Q: What does a binder meet on this target?

A: One glutamate stands out: an acidic helix residue at a site whose other side chains are largely nonpolar. The target is a bacterial amidohydrolase, and the binder is a nanobody, a small single-domain antibody that makes contact through three loops, CDR1, CDR2 and CDR3. Both chains are numbered sequentially from their first residue.

Target sequence: MPTPSHAPTVDTHVHAGLTKYEPVESLIDQMGHHGVDHAVLVQHMGMFDNDYLIDCARRHPGRFAIACLVNPEDPHATATLEAIVGTHPAVQGIRLYLADLFAGIPGAIALWDKANDLGLNITMAGTLAHLASGEMVATVRRFTKARLHVEHLSHPNPREDAPYPTYQRALALSAFDNTVLKVSGFYSFTTSPWSPYFDTLRFVDMALKAYGPERMMWGSDFPPVSGREGYGNAITFGRTHIPIADSHLRSALMGGTAMKYWKFDTTA

Starting nanobody sequence: QVQLVESGGALVQPGGSLRLSCAASGFTNILDVYRWYRQAPGKEREWVAGMVRIGGRTSYEDSVKGRFTISRDDARNTVYLQMNSLKPEDTAVYYCNVLSTGDYWGQGTQVTVSS

This is the structural model for those sequences.
């Protein structure tokens, strides 16, 4: 039987590791079971050795792109970033921490500048407070060559009173062309004891209005998701419960948008 | 009710030392980024030092590097600025700033370095 022709499904936020999280084989098993074509391997906090993720991309051509991690305390941090990017074409991004930037850490500032000069995807680790700050607006205006990925639906606070003024400020980043939203991490802002996390739809509705599905990209946050709603429930939420009636726009959320930012070409 | 209270500002001679404190109260969440700013008469407020809570990384404006040290005491929920080898150009109102669920500022404490 021929392989079904359909829009690709991309998981834009996953981790793999040998000493933390799980080997990539566990992720591939989930991807196979749920029909996920590609994933973005995000290096986890504290792991500055990116060789395993690069090896994962080499062993599984066409499956992965990589957001690496570089130690901001490395006196050669920018040269290290350039070298890592040059190692394999799957390395197309870096994860950077907003706290380091806002604290004025010189190596972090240098990495933000270098990532911007290289036009990388920057996946931004931070909090709602970071995203809602005046510093965040200045950051988005400064780093216009990079593509800035806002993690986990901008981290809405379920305890904030409607009409969610802090969340509205974070979502205002959608007014800038260099931002895109990861739709992931629902377990971290749900108040429901079990899936589906329908309580989060009030934030999803606001995010949909601000960004639209063509600037939103689904992610599981595997493997942490396995201790919460599980991979299957996370992808089902994106595929069926997020309120997008247009099938082309839902395809954008589930993979089409991600394909604009990440290249899964096997020519490396 | 979230509050930041600076203390420790004083009049000192050039070459002297001061330790500024910033006591934080009313925060129910983890404080993440700590900063010190200063504002001299007729000048814009300028960044002096920063610290990230996790990992303890610090950064300093060039003119204070090697002379000033930012630190914290989590048990007292307090941020410090140790200022050594003070110069007349360090004269300013010093402000504590914390980024948490919002952007919080203290009232300021006056440091005057004069012979």
């Amino acid at each position: 039987m021929p392989t079904p022709s359909h829009a690709p499904t991309v998981d834009t936020h996953v981790h793999a590791g040998l000493t933390k999280y799980e080997p990539v084989e566990s992720l591939i098993d989930q991807m196979g079971h749920h029909g996920v074509d590609h994933a973005v391997l995000v290096q986890h906090m504290g792991m500055f050795d990116n060789d395993y993720l690069i090896d994962c991309a080499r062993r599984h051509p066409g499956r992965f792109a990589i957001a690496c991690l570089v130690n901001p305390e490395d006196p050669h941090a920018t040269a290290t970033l350039e070298a890592i990017v040059g190692t394999h074409p799957a390395v197309q991004g870096i994860r950077l921490y907003l706290a380091d930037l806002f604290a004025g850490i010189p190596g972090a500032i240098a990495l933000w500048d270098k990532a911007n000069d290289l036009g990388l995807n920057i996946t931004m680790a931070g909090t709602l407070a970071h995203l809602a700050s005046g510093e965040m607006v200045a950051t988005v205006r400064r780093f216009t060559k990079a593509r800035l990925h806002v993690e986990h639906l901008s981290h809405p606070n379920p305890r904030e009173d409607a009409p969610y003024p802090t969340y509205q400020r974070a979502l205002a980043l959608s007014a800038f062309d260099n931002t895109v939203l990861k739709v992931s991490g629902f377990y971290s802002f749900t108040t429901s004891p079990w899936s589906p996390y329908f309580d989060t739809l009030r934030f999803v509705d606001m995010a949909l209005k601000a960004y639209g599905p063509e600037r939103m990209m689904w992610g599981s946050d595997f493997p942490p998701v396995s201790g919460r709603e599980g991979y299957g429930n996370a992808i089902t939420f994106g595929r069926t419960h997020i309120p997008i009636a247009d099938s082309h726009l839902r395809s954008a959320l589930m993979g089409g948008t991600a394909m604009k930012y990440w290249k899964f070409d096997t020519t490396a | 009710q979230v509050q930041l209270v600076e203390s420790g500002g004083a009049l000192v001679q050039p070459g002297g030392s001061l330790r500024l404190s910033c006591a934080a109260s009313g925060f129910t969440n983890i404080l993440d980024v700590y900063r010190w700013y200063r504002q001299a008469p007729g000048k814009e407020r300028e960044w002096v030092a920063g610290m990230v809570r996790i990992g303890g990384r610090t950064s300093y404006e060039d003119s204070v590097k090697g002379r000033f040290t930012i630190s914290r005491d989590d048990a007292r929920n307090t941020v410090y600025l140790q200022m050594n080898s003070l110069k007349p150009e360090d004269t300013a109102v010093y402000y504590c700033n914390v980024l948490s669920t919002g952007d919080y500022w203290g009232q300021g404490t006056q440091v005057t370095v004069s012979s």

Q: Where do the two chains meet?

A: The glutamate is E135 of the target. In the starting model, R35 in the binder's CDR1 forms a salt bridge with it, while the binder's D103, in CDR3, brings a like charge close by. Around them the target offers A99, F102, A103, I105 and H130, with a second acidic patch at E73 and D100. Everything told here, shapes and rankings alike, is computed: structures are predicted and then judged at the interface, and nothing has been measured. Each candidate is compared with the working design, the best one so far, which at first is the starting nanobody.

### D32P

Q: In CDR1, what happens when the acidic D32 becomes proline?

A: The candidate ranks far lower, so the working design stays as it is. D32 makes only a light contact with the target's H130, and with P32 the model no longer settles on a confident placement. So slight a contact does not explain so large a drop. Proline is rigid and may disturb the loop's shape, though that is an inference.

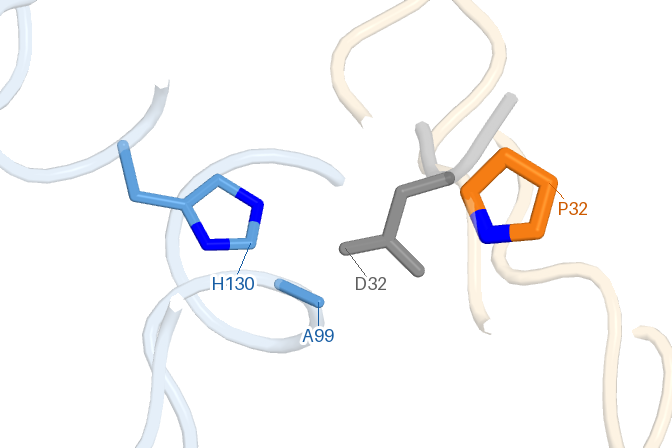
Close-up of D32P with target residues A99 and H130; the old side chain is gray, the new one orange and the target's residues blue. Throughout, dashed lines are the polar contacts of just the one model drawn; the text counts only contacts that most of the models share.

### V33E

Q: Next door in CDR1, V33 is a mid-sized nonpolar residue. How does the edit V33E, which brings in a negative charge, fare?

A: Predicted binding is far weaker, and the edit is not kept. V33 nestles against A99, F102 and A103 of the target, all nonpolar. With E33 there is no reliable placement from which to read new contacts. A likely reason is that a charged side chain is poorly suited to such nonpolar neighbors.

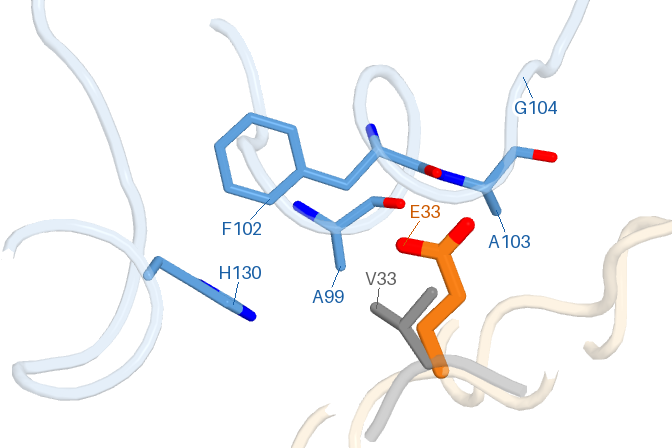
Close-up of V33E, laid onto the earlier design's pose, with target residues A99, F102, A103, G104 and H130.

### V33F

Q: What if position 33 stays nonpolar but grows larger and aromatic, as in V33F?

A: This candidate also underperforms in silico by a wide margin, and V33 remains. The valine's contacts with A99, F102 and A103 have no dependable replacement, because the model is unsure where the F33 version sits. Phenylalanine keeps the nonpolar character, so its extra size is the likelier problem.

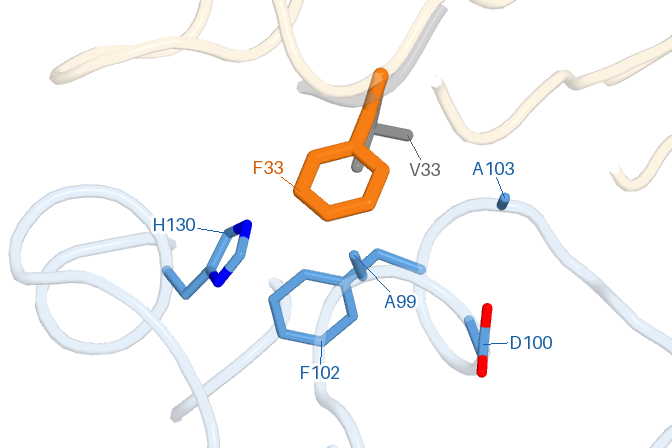
Close-up of V33F, laid onto the earlier design's pose, with target residues A99, D100, F102, A103 and H130.

### T58S

Q: In CDR2, T58 can be trimmed slightly to serine, keeping its hydroxyl. Does T58S matter?

A: Predicted binding is essentially unchanged, and the working design keeps T58. The threonine only grazes the target's I105, and S58 does the same. With so little contact before or after, a small loss of size probably has little to act on.

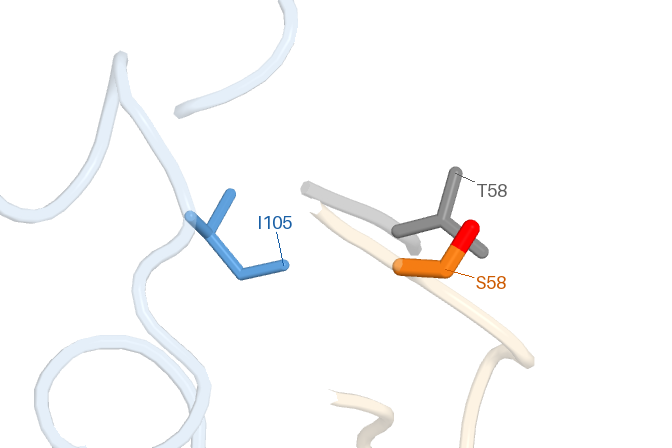
Close-up of T58S with target residue I105.

### V33G

Q: Back at position 33, what does V33G do by removing the side chain altogether?

A: It ranks far lower, and the valine stays. Glycine has no side chain to press against A99, F102 and A103, and the prediction again lacks a trustworthy placement. The loss of nonpolar surface is a reasonable explanation. Together with the glutamate and phenylalanine candidates, it suggests that this spot favors a side chain that is both nonpolar and moderate in size.

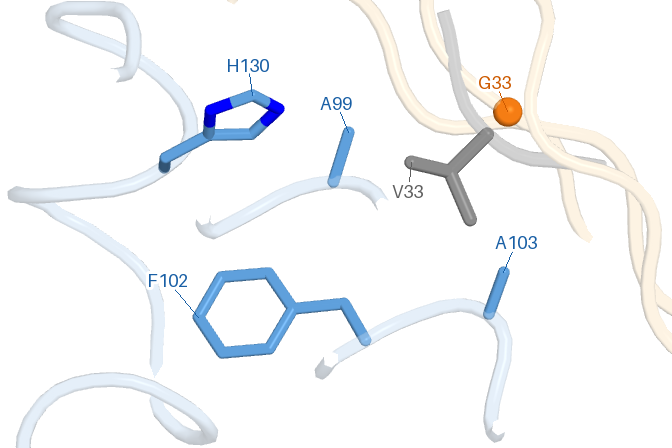
Close-up of V33G, laid onto the earlier design's pose, with target residues A99, F102, A103 and H130.

### R57Q

Q: R57 in CDR2 is long and positively charged. What follows from R57Q, which keeps a polar side chain but drops the charge?

A: The candidate ranks about level with the working design, so R57 is retained. The arginine lies against P72, E73 and I105 and forms a salt bridge with D100. Q57 still rests on E73 and I105 but gives up P72 and the salt bridge. Elsewhere, the binder's I30 gains contact with M45, L31 gains Y97 and G126, and D103 no longer sits close to E135. These shifts may offset the lost charge pairing, though the model cannot separate their effects.

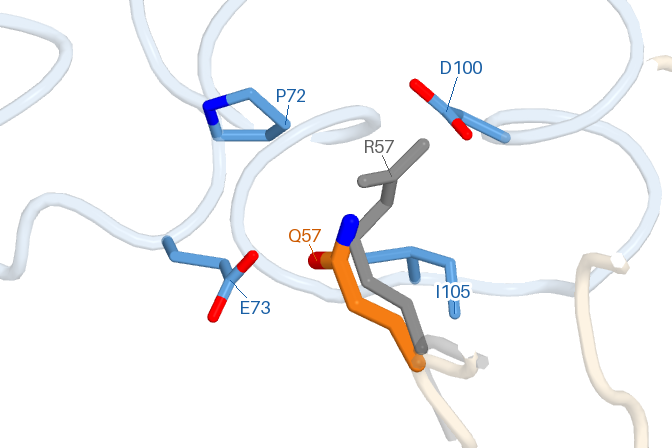
Close-up of R57Q with target residues P72, E73, D100 and I105.

### L99Y

Q: In CDR3, how does the nonpolar L99 compare with a larger aromatic residue carrying a hydroxyl, in the edit L99Y?

A: Predicted binding is much reduced, and L99 stays in place. The leucine packs against F102 and H130 of the target, whereas the tyrosine version has no confidently predicted placement. Tyrosine's greater size may not fit here, but its added polarity could matter too, and this one edit cannot tell them apart.

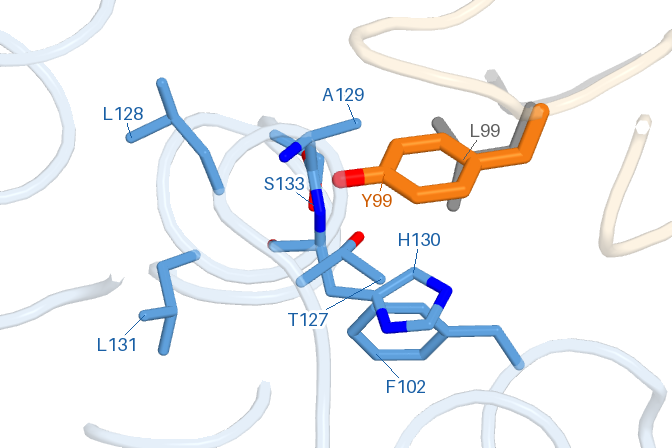
Close-up of L99Y, laid onto the earlier design's pose, with target residues F102, T127, L128, A129, H130, L131 and S133.

### T101S

Q: T101, also in CDR3, sits at the edge of the contact. What does T101S, a slightly smaller residue with the same hydroxyl, bring?

A: It outperforms the working design in silico by a large margin and is carried forward. The contacts account for little of this. T101 lightly touches A129 and T166, and S101 keeps only the touch on A129. Away from the edit, the binder's I30 now rests against the target's M45. That gain may contribute, but it hardly explains an improvement of this size.

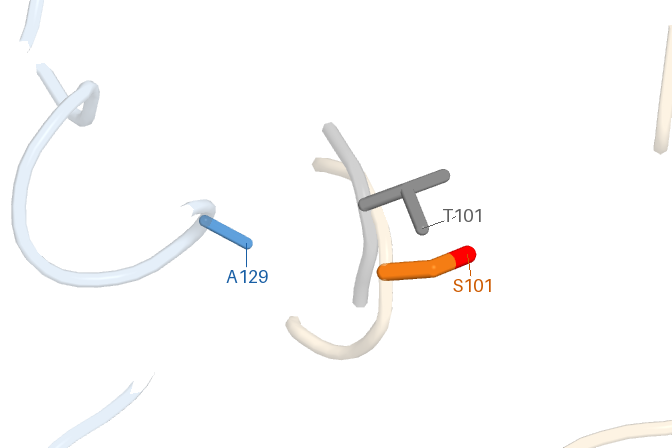
Close-up of T101S with target residue A129.

### V52T

Q: The working design now carries S101. In CDR2, what does V52T do by exchanging a nonpolar side chain for a polar one of similar size?

A: Predicted binding is improved, plainly though less dramatically than in the previous step, and T52 joins S101 in the working design. V52 touches A99, D100, A103 and I105, while T52 keeps only A99 and D100. Fewer contacts go with a better ranking, so the count alone is no guide. Perhaps a polar side chain is better suited to lie beside the charged D100.

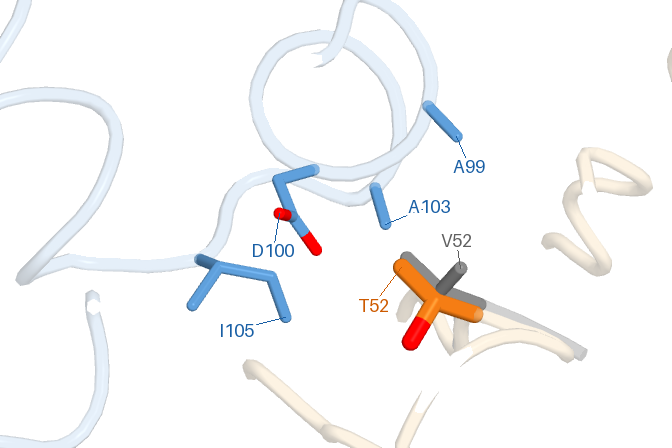
Close-up of V52T with target residues A99, D100, A103 and I105.

### S59F

Q: S59 is a small polar residue in CDR2. What happens when S59F puts a large aromatic ring there?

A: The candidate ranks far lower, and S59 is kept. The serine's side chain hydrogen-bonds to the backbone of G104 and the residue packs on G104 and I105. Phenylalanine cannot make that side-chain hydrogen bond and is much bulkier, and the model finds no confident placement for it. Size is the simplest suspect.

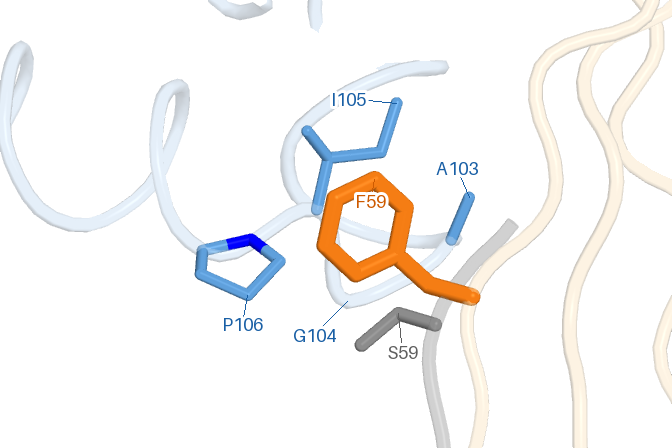
Close-up of S59F with target residues A103, G104, I105 and P106.

### M51W

Q: M51, at the start of CDR2, is nonpolar and flexible. Does the bulkier aromatic of M51W change the picture?

A: Overall, no: the ranking is about the same, and M51 stays. Both M51 and W51 only brush A103. Nearby contacts do rearrange, with T52 now hydrogen-bonding to D100 instead of packing on it, R57 packing on D100, and S59 hydrogen-bonding to the backbone of A103. None of this yields a predicted advantage.

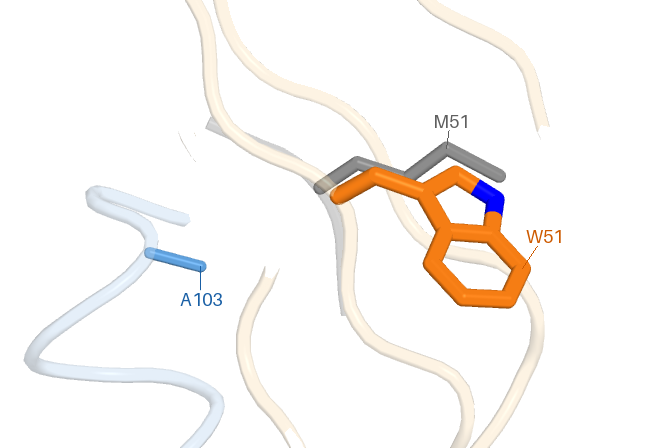
Close-up of M51W with target residue A103.

### S59T

Q: At position 59 again, S59T adds far less bulk than phenylalanine and keeps the hydroxyl. Is that tolerated?

A: The prediction says no: it ranks far lower, and S59 remains. Yet T59 keeps the hydrogen bond to the backbone of G104 and the packing on G104 and I105, and R57 even gains contact with D100. The listed contacts therefore do not explain the drop. Even slight extra bulk may be unwelcome here, but that is only a guess.

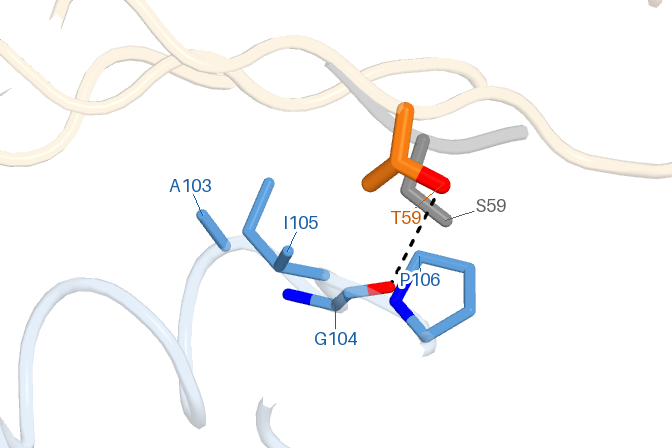
Close-up of S59T with target residues A103, G104, I105 and P106.

### S100F

Q: In CDR3, S100 is small and polar. How does S100F, with its large nonpolar ring, compare?

A: It fares far worse in the ranking, and the serine is retained. S100 makes only passing contact with T127 and A129, and with F100 the predicted placement becomes unreliable. The likeliest inference is that a large ring is hard to fit at this position.

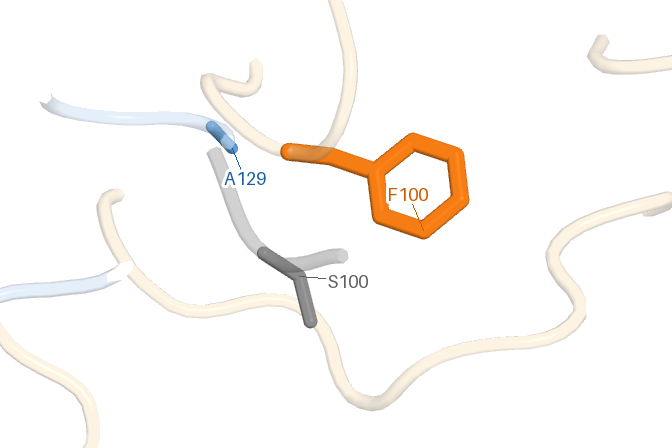
Close-up of S100F with target residue A129.

### I30Y

Q: I30 in CDR1 lies near the target's M45. What does the larger, aromatic side chain of I30Y add?

A: It adds contact but no clear gain: predicted binding is about unchanged, and I30 stays. The isoleucine lightly touches M45, while Y30 packs against it more fully. More surface at this outer spot does not seem to bring a predicted benefit.

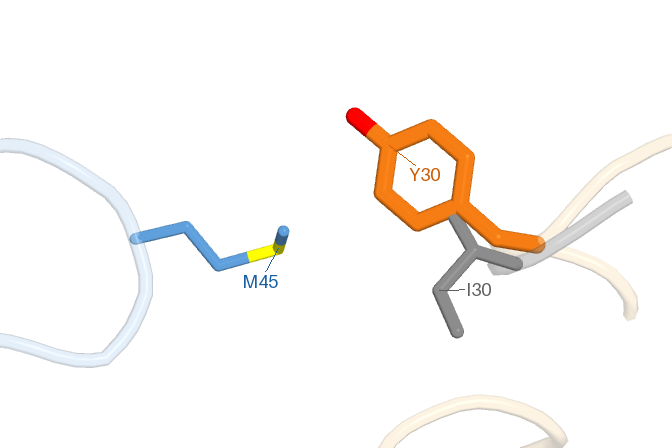
Close-up of I30Y with target residue M45.

### The final design

Q: Which design stands at the end?

A: The best is the starting nanobody with T101S and V52T, and it ranks far higher than the start. Its interface is predicted with confidence, but whether it binds in reality is unknown.

Final nanobody sequence: QVQLVESGGALVQPGGSLRLSCAASGFTNILDVYRWYRQAPGKEREWVAGMTRIGGRTSYEDSVKGRFTISRDDARNTVYLQMNSLKPEDTAVYYCNVLSSGDYWGQGTQVTVSS

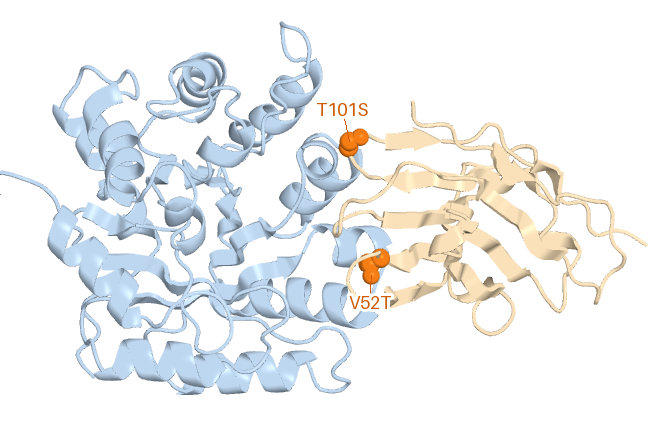
The whole final complex, with the target pale blue, the binder pale orange and the side chains that differ from the start shown as orange spheres.

### What this target wants

Q: Which binder positions carry the interface, and what does each need?

A: The predictions favor a nonpolar core with charged and polar contacts around it. At 33, a mid-sized nonpolar valine sits against A99 and A103; charge, a large ring and no side chain all rank far lower. At 99, leucine meets F102, A129 and H130, and tyrosine is disfavored. L31 and I54 add nonpolar contact around Y97. R35 pairs with E135 and hydrogen-bonds to the backbone of F102, but no edit tests it. R57 pairs with E73 and D100, yet glutamine ranks about level in the starting design, so that charge looks helpful rather than essential.

Q: Where should a designer be careful?

A: Small residues are favored at 59 and 100. At 59 even threonine ranks far lower, for reasons the contacts do not show. Threonine at 52, beside D100, and serine at 101 are both favored, though the large gain at 101 remains mostly unexplained. Proline at 32 is best avoided. Positions 30, 51 and 58 appear tolerant of the single edit tried at each, so they offer freedom but no demonstrated gain.